# Fitting a helical minibinder to a β-sheet of p23

A β-sheet offers few deep pockets, and at this site its greasy side chains lie among threonines, histidines and charged groups. A binder has to cover the nonpolar surface without leaving polar atoms short of partners. The target was the co-chaperone p23 from the PACMAD clade of grasses, and the binder was a 94-residue minibinder. All structures and changes in binding described here came from computation, not measurement.

Target sequence: MIYAGWLCSPHPSTRWTQHSGFVFIVIEAPAAKDIKCILSPDGHFKFCAMGDDDLSYELDLELFDAINLEESKLTVGPRHITYLIKMADPKWWKRLLKEEGKPPAFLKIDSVSLS

Starting design: SISLKEILKKLKKITLIILKIMMKLHDEDAANKGKEIYNKVKKGEYKNLYEATKEMAKTFEMSFDTLVLMYKHMLKPDYGLDFSEKEVEKLLAN

A model of the two together, with the target as the first chain:
Amino acid sequence: MIYAGWLCSPHPSTRWTQHSGFVFIVIEAPAAKDIKCILSPDGHFKFCAMGDDDLSYELDLELFDAINLEESKLTVGPRHITYLIKMADPKWWKRLLKEEGKPPAFLKIDSVSLS
Amino acid sequence: SISLKEILKKLKKITLIILKIMMKLHDEDAANKGKEIYNKVKKGEYKNLYEATKEMAKTFEMSFDTLVLMYKHMLKPDYGLDFSEKEVEKLLAN
Repeated sequence: MIYAGWLCSPHPSTRWTQHSGFVFIVIEAPAAKDIKCILSPDGHFKFCAMGDDDLSYELDLELFDAINLEESKLTVGPRHITYLIKMADPKWWKRLLKEEGKPPAFLKIDSVSLS
Repeated sequence: SISLKEILKKLKKITLIILKIMMKLHDEDAANKGKEIYNKVKKGEYKNLYEATKEMAKTFEMSFDTLVLMYKHMLKPDYGLDFSEKEVEKLLAN
């Protein structure tokens, strides 16, 4: 389901890549507090945090495929939130999001071919 | 029948891969610091990979345990080496 109003809210800069059956998501949210980050096995990823004064950060993403929550790990730092996400079915993801088309402007696609 | 020397060589390669990933995922300041770590690892200027990993954790605002988990998971599919996180940590300290 689409939270259209939530997708139009201020979105933190987000970078992602994949390697060895994992998805790496790094969210840039300086001064973030009251952080809530929810990842569902079906690939629903929701992030909410309070920023400076009147600013809040929100993400609501449907990931390309299912994930293994038990083998995934979240790290919260002063300026960055990093989610190491284990794919339920380790394979190459052609995009981060289930929905096809042009990705949102806040989502920076770094498709890394590691050698 | 894989030797410790060979395992450490693979861990060094994985360290360099993790650094490239993190440099691409982070801002320019963190990426520049990451490049300094990368060069020191290549030149063998750290006492061991444990010390390099500690600096990576600080630079990229990640927990040390998350980085150890990345090492563990990259060793298994690439080389068939199924170490525990504790075993990986000990290997890095060599």

Each candidate made one edit to the working design, the best so far, and was compared with it.

## 1. E61D

Binder E61, in a loop, lay along target G77 through H80, hydrogen-bonding to the R79 and H80 backbone and the H80 side chain. With aspartate there, the candidate ranked about level and was not kept. D61 preserved those bonds, suggesting that the carboxylate mattered more than its reach.

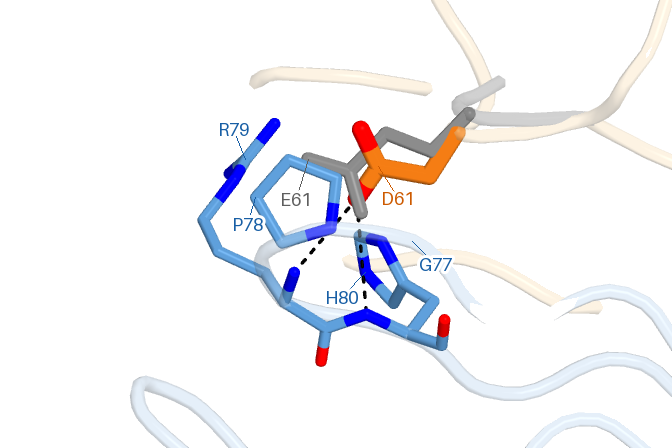
E61D beside target G77, P78, R79 and H80, with the old side chain gray, the new one orange and target residues blue. Only one of the repeated predictions is pictured each time, with dashes for its possible hydrogen bonds; the text counts only contacts that most of the models share.

## 2. H26Y

The binder's loop residue H26 rested against target V26 and H80. Tyrosine was predicted to strengthen binding, and this candidate became the working design. Y26 kept both neighbors and added a hydrogen bond to target T82; the larger ring, its hydroxyl or both may have helped.

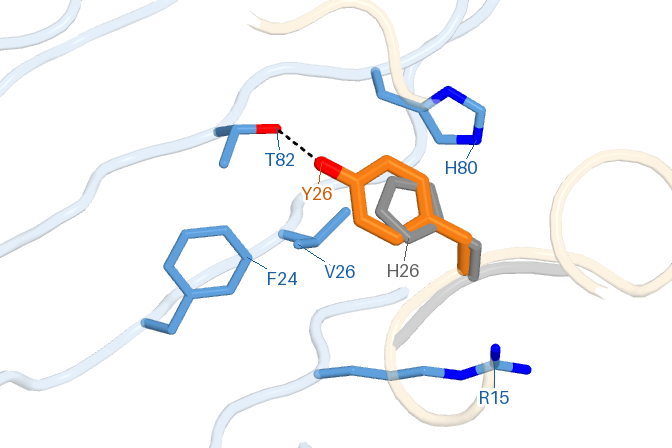
H26Y with target R15, F24, V26, H80 and T82.

## 3. L25Y

In helix 1, binder L25 nestled among target R15, W16, T17, F24 and V26. The tyrosine candidate came out far behind in the prediction. Y25 reached target D110 but lost W16, F24 and V26, probably because the ring could not fit the hydrophobic patch.

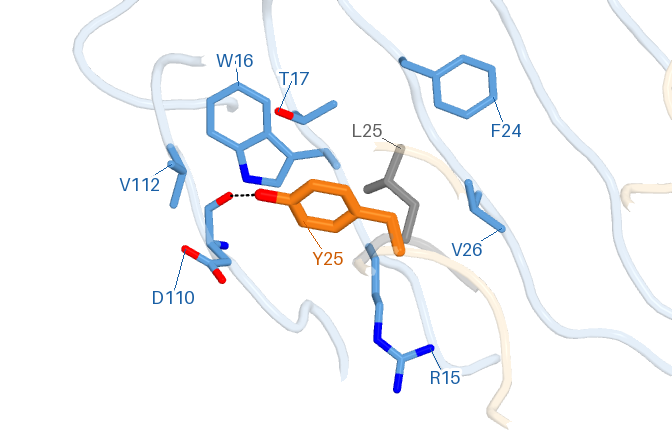
L25Y among target R15, W16, T17, F24, V26, D110 and V112.

## 4. T66Y

Binder T66, in helix 4, touched target K73 and L84. Tyrosine here was expected to make a much weaker binder. Y66 added contacts with target T75 and T82 and a hydrogen bond to the L84 backbone, but binder M62 shifted off T82. A rigid ring may have crowded this spot despite its extra contacts.

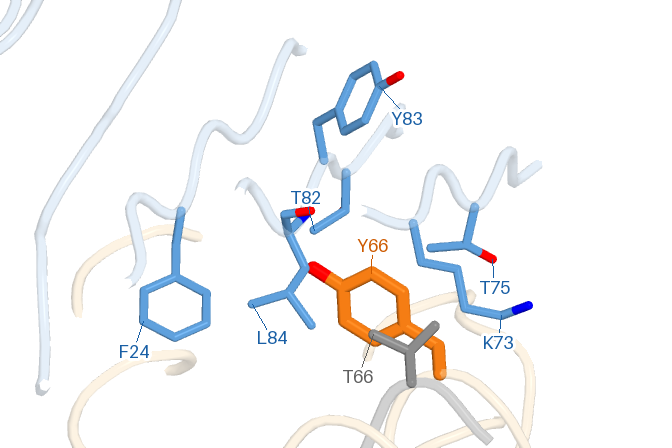
T66Y with target F24, K73, T75, T82, Y83 and L84.

## 5. Y79F

Binder Y79, in helix 4, had no lasting contact with the target. Removing its hydroxyl gave a candidate that ranked lower. F79 also stayed clear of the target, so the contacts did not explain the result.

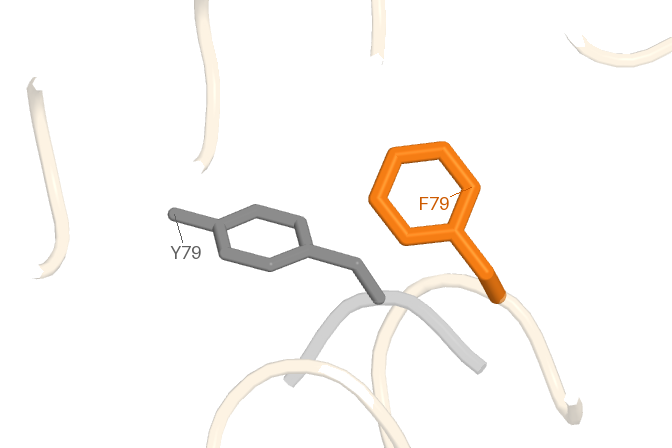
Y79F, with no target residue close enough to draw.

## 6. E61L

Binder E61 touched target G77 and P78 and hydrogen-bonded to R79 and H80. Leucine underperformed in silico. L61 touched only P78 and, unlike aspartate, lost the hydrogen bonds. This target loop apparently needed an acceptor to meet its backbone NH groups.

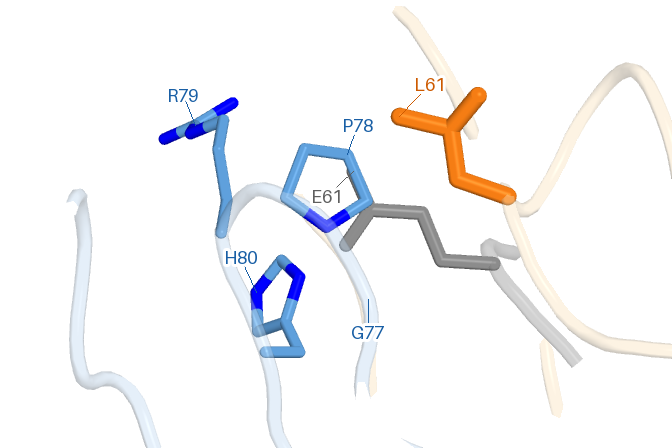
E61L beside target G77, P78, R79 and H80.

## 7. L25E

Glutamate replaced binder L25, which sat against target R15, W16, T17, F24 and V26. This was predicted to weaken binding greatly. E25 only grazed the site and lost F24 altogether. A carboxylate is costly to strip of water, and it found no salt bridge in return.

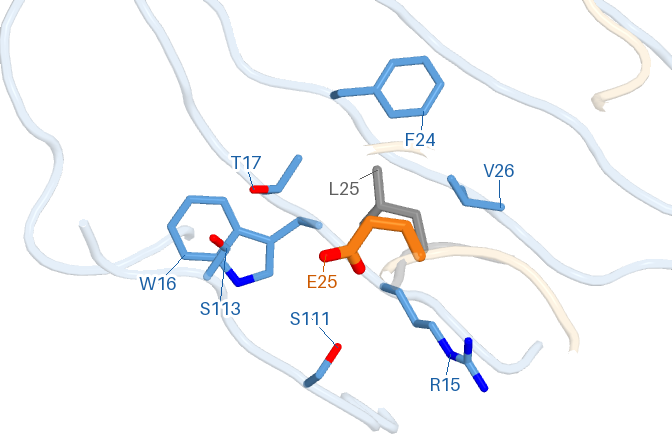
L25E among target R15, W16, T17, F24, V26, S111 and S113.

## 8. L25V

The same binder leucine, on the patch around target F24 and V26, was shortened to valine. The candidate ranked higher and became the working design. V25 retained leucine's partners, while binder Y26 reached target F24 and binder M70 reached target F22. A compact nonpolar side chain may have let its neighbors settle closer. Y26 lost its bond to target T82, which was therefore probably dispensable.

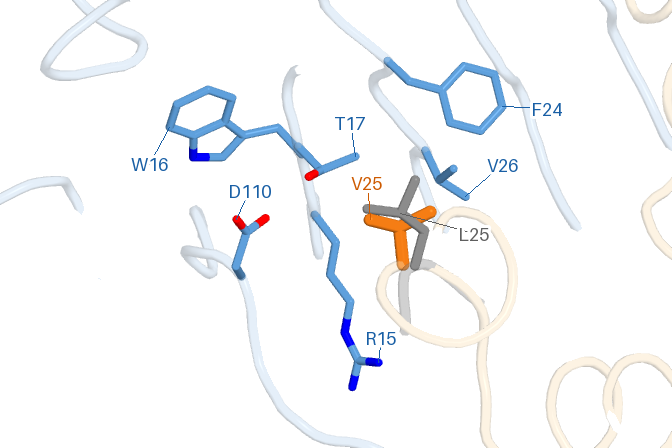
L25V among target R15, W16, T17, F24, V26 and D110.

## 9. I21V

Binder I21, in helix 1, leaned on target H19. With valine, the candidate came out behind in the prediction. V21 still touched H19, but binder H73 lost target L84 and binder P77 lost target S20. The missing carbon may have helped seat the helices.

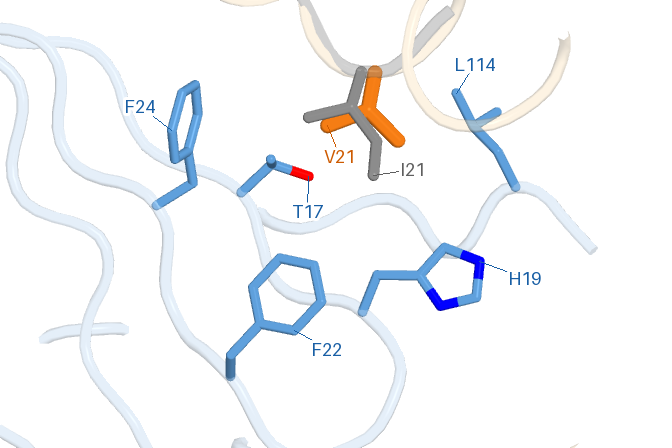
I21V with target T17, H19, F22, F24 and L114.

## 10. P77V

Binder P77, in helix 4, sat against target S20. Valine was predicted to weaken binding. V77 kept that contact, though binder H73 left target L84. Proline's constraint on the backbone may have been useful, but the contacts gave little explanation.

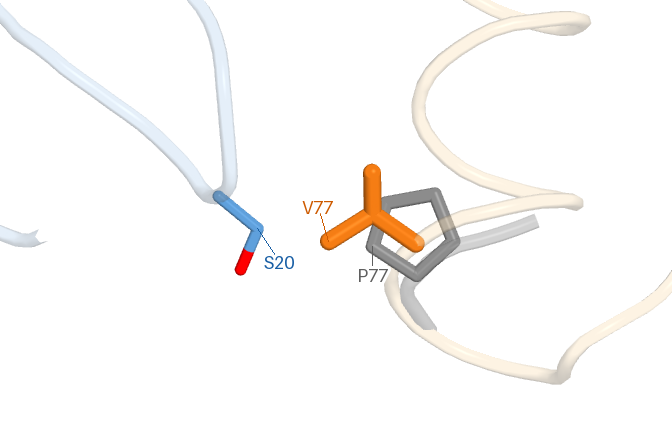
P77V beside target S20.

## 11. D78G

Binder D78, in helix 4, hydrogen-bonded to target S20. Glycine left predicted binding essentially unchanged and was not adopted. The bond disappeared, as did the contact between binder M74 and target H19, so both seemed to contribute little.

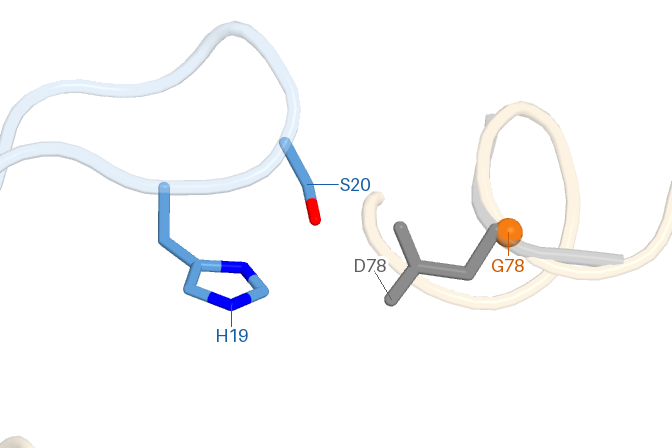
D78G near target H19 and S20.

## 12. T66E

Binder T66 now touched target K73 and L84 and hydrogen-bonded to T75. The glutamate candidate outperformed it in silico and became the working design. E66 kept those interactions and added hydrogen bonds to target T82 and the L84 backbone. Binder M62 regained T82, and binder S63 bonded to T75. Tyrosine had also reached the L84 backbone, so the advantage probably lay in a slender, flexible side chain that could bond to both threonines without displacing M62.

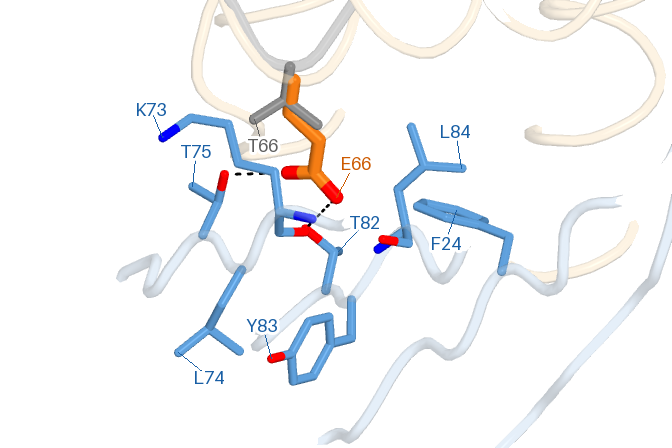
T66E with target F24, K73, L74, T75, T82, Y83 and L84.

## 13. F60V

Binder F60, in helix 3, only brushed target T82. The valine candidate ranked far lower. V60 made no persistent target contact, while binder M22 lost target F24 and binder D27 lost its bond to target H80. The ring may have supported the interface from within the binder.

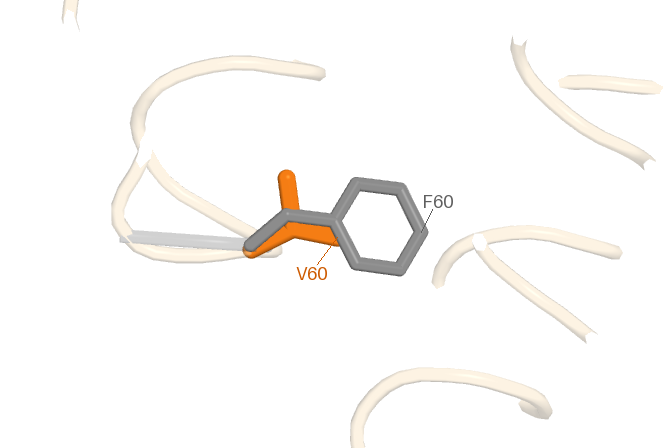
F60V, with no target residue close enough to draw.

## 14. I17V

Binder I17, in helix 1, made glancing contact with target H19. Valine came out even in the prediction, and the working design stood. V17 touched H19 just as lightly, consistent with a peripheral position.

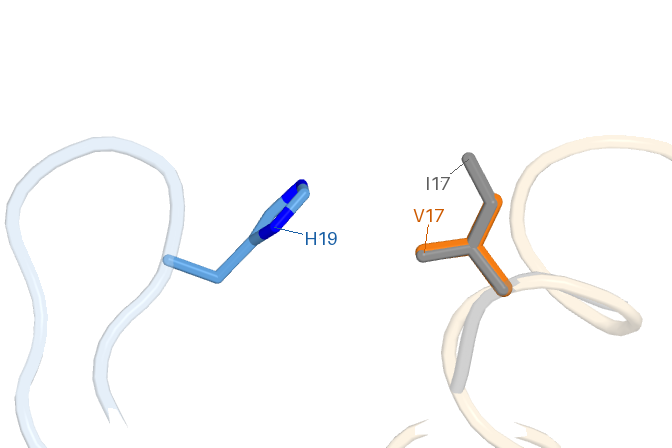
I17V near target H19.

## 15. V25K

Binder V25 lay against target T17, F24 and V26. Lysine was expected to give a far weaker binder. K25 formed a salt bridge with target D110, but both it and binder Y26 lost target F24. As with tyrosine and glutamate, leaving that ring seemed costly, and the ion pair did not compensate.

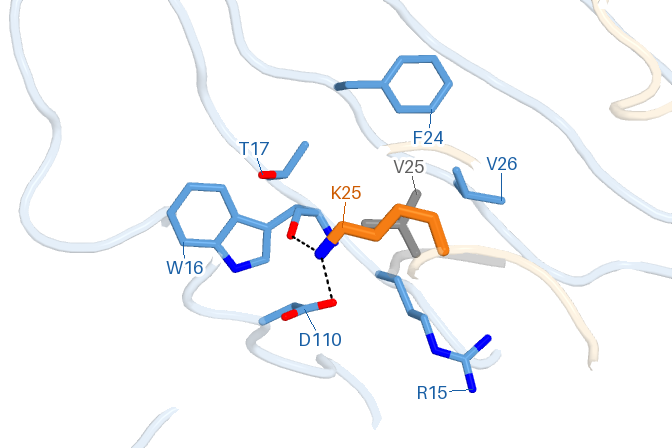
V25K among target R15, W16, T17, F24, V26 and D110.

## 16. S63G

The binder's loop residue S63 hydrogen-bonded to target T75 through both backbone and side chain. The glycine candidate ranked about the same and was set aside. G63 kept the backbone bond, and binder D65 gained a salt bridge with target K73. Either the hydroxyl mattered little or the new pair offset its loss.

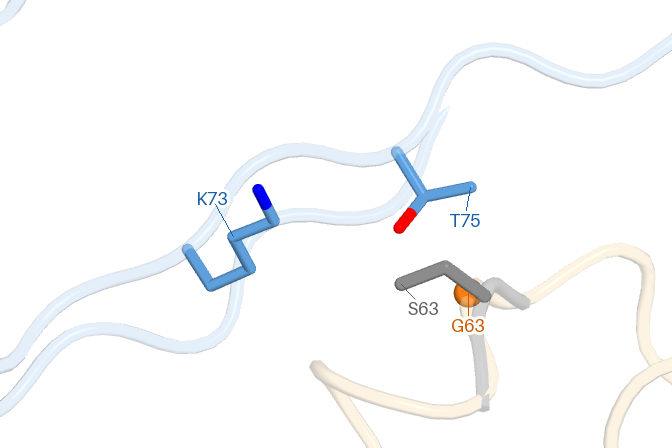
S63G near target K73 and T75.

## 17. F60I

Binder F60, in slight contact with target T82, was changed to isoleucine. The candidate underperformed badly in silico. Like valine, I60 made no lasting target contact. The contacts explained little, but neither branched side chain seemed able to replace the ring, perhaps because of packing inside the binder.

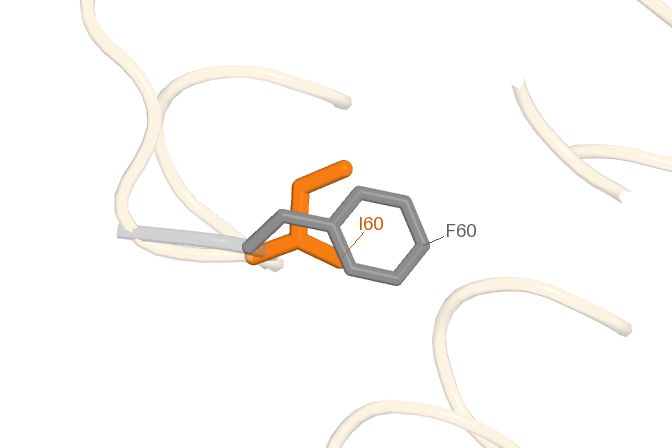
F60I, with no target residue close enough to draw.

## What the predictions favor

The best design was candidate 12, carrying H26Y, L25V and T66E. It ranked far above the start, and its interface was predicted with confidence.

Final design: SISLKEILKKLKKITLIILKIMMKVYDEDAANKGKEIYNKVKKGEYKNLYEATKEMAKTFEMSFDELVLMYKHMLKPDYGLDFSEKEVEKLLAN

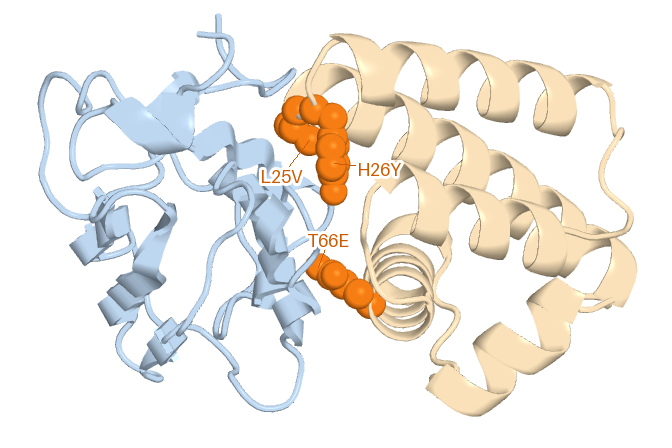
The final complex, with the target pale blue, the binder pale orange and side chains that differ from the start as orange spheres.

The predictions favored nonpolar cover over target F22, F24, V26 and L84. Binder position 25 did best with compact valine, beside tyrosine at 26 and with methionines 22, 62 and 70 also meeting target F24. Around this center, they favored acidic hydrogen-bond acceptors: glutamate or aspartate at binder 61 for the target's R79 and H80 backbone, and glutamate at binder 66 for target T75, T82 and the L84 backbone.

They also favored keeping binder I21 and P77, along with F60 and Y79, which mattered despite little or no target contact. Binder positions 17, 63 and 78 tolerated the smaller residues tried. The changes to avoid were a charge or a large ring at binder 25, a large ring at 66, a nonpolar side chain at 61 and a branched aliphatic one at 60.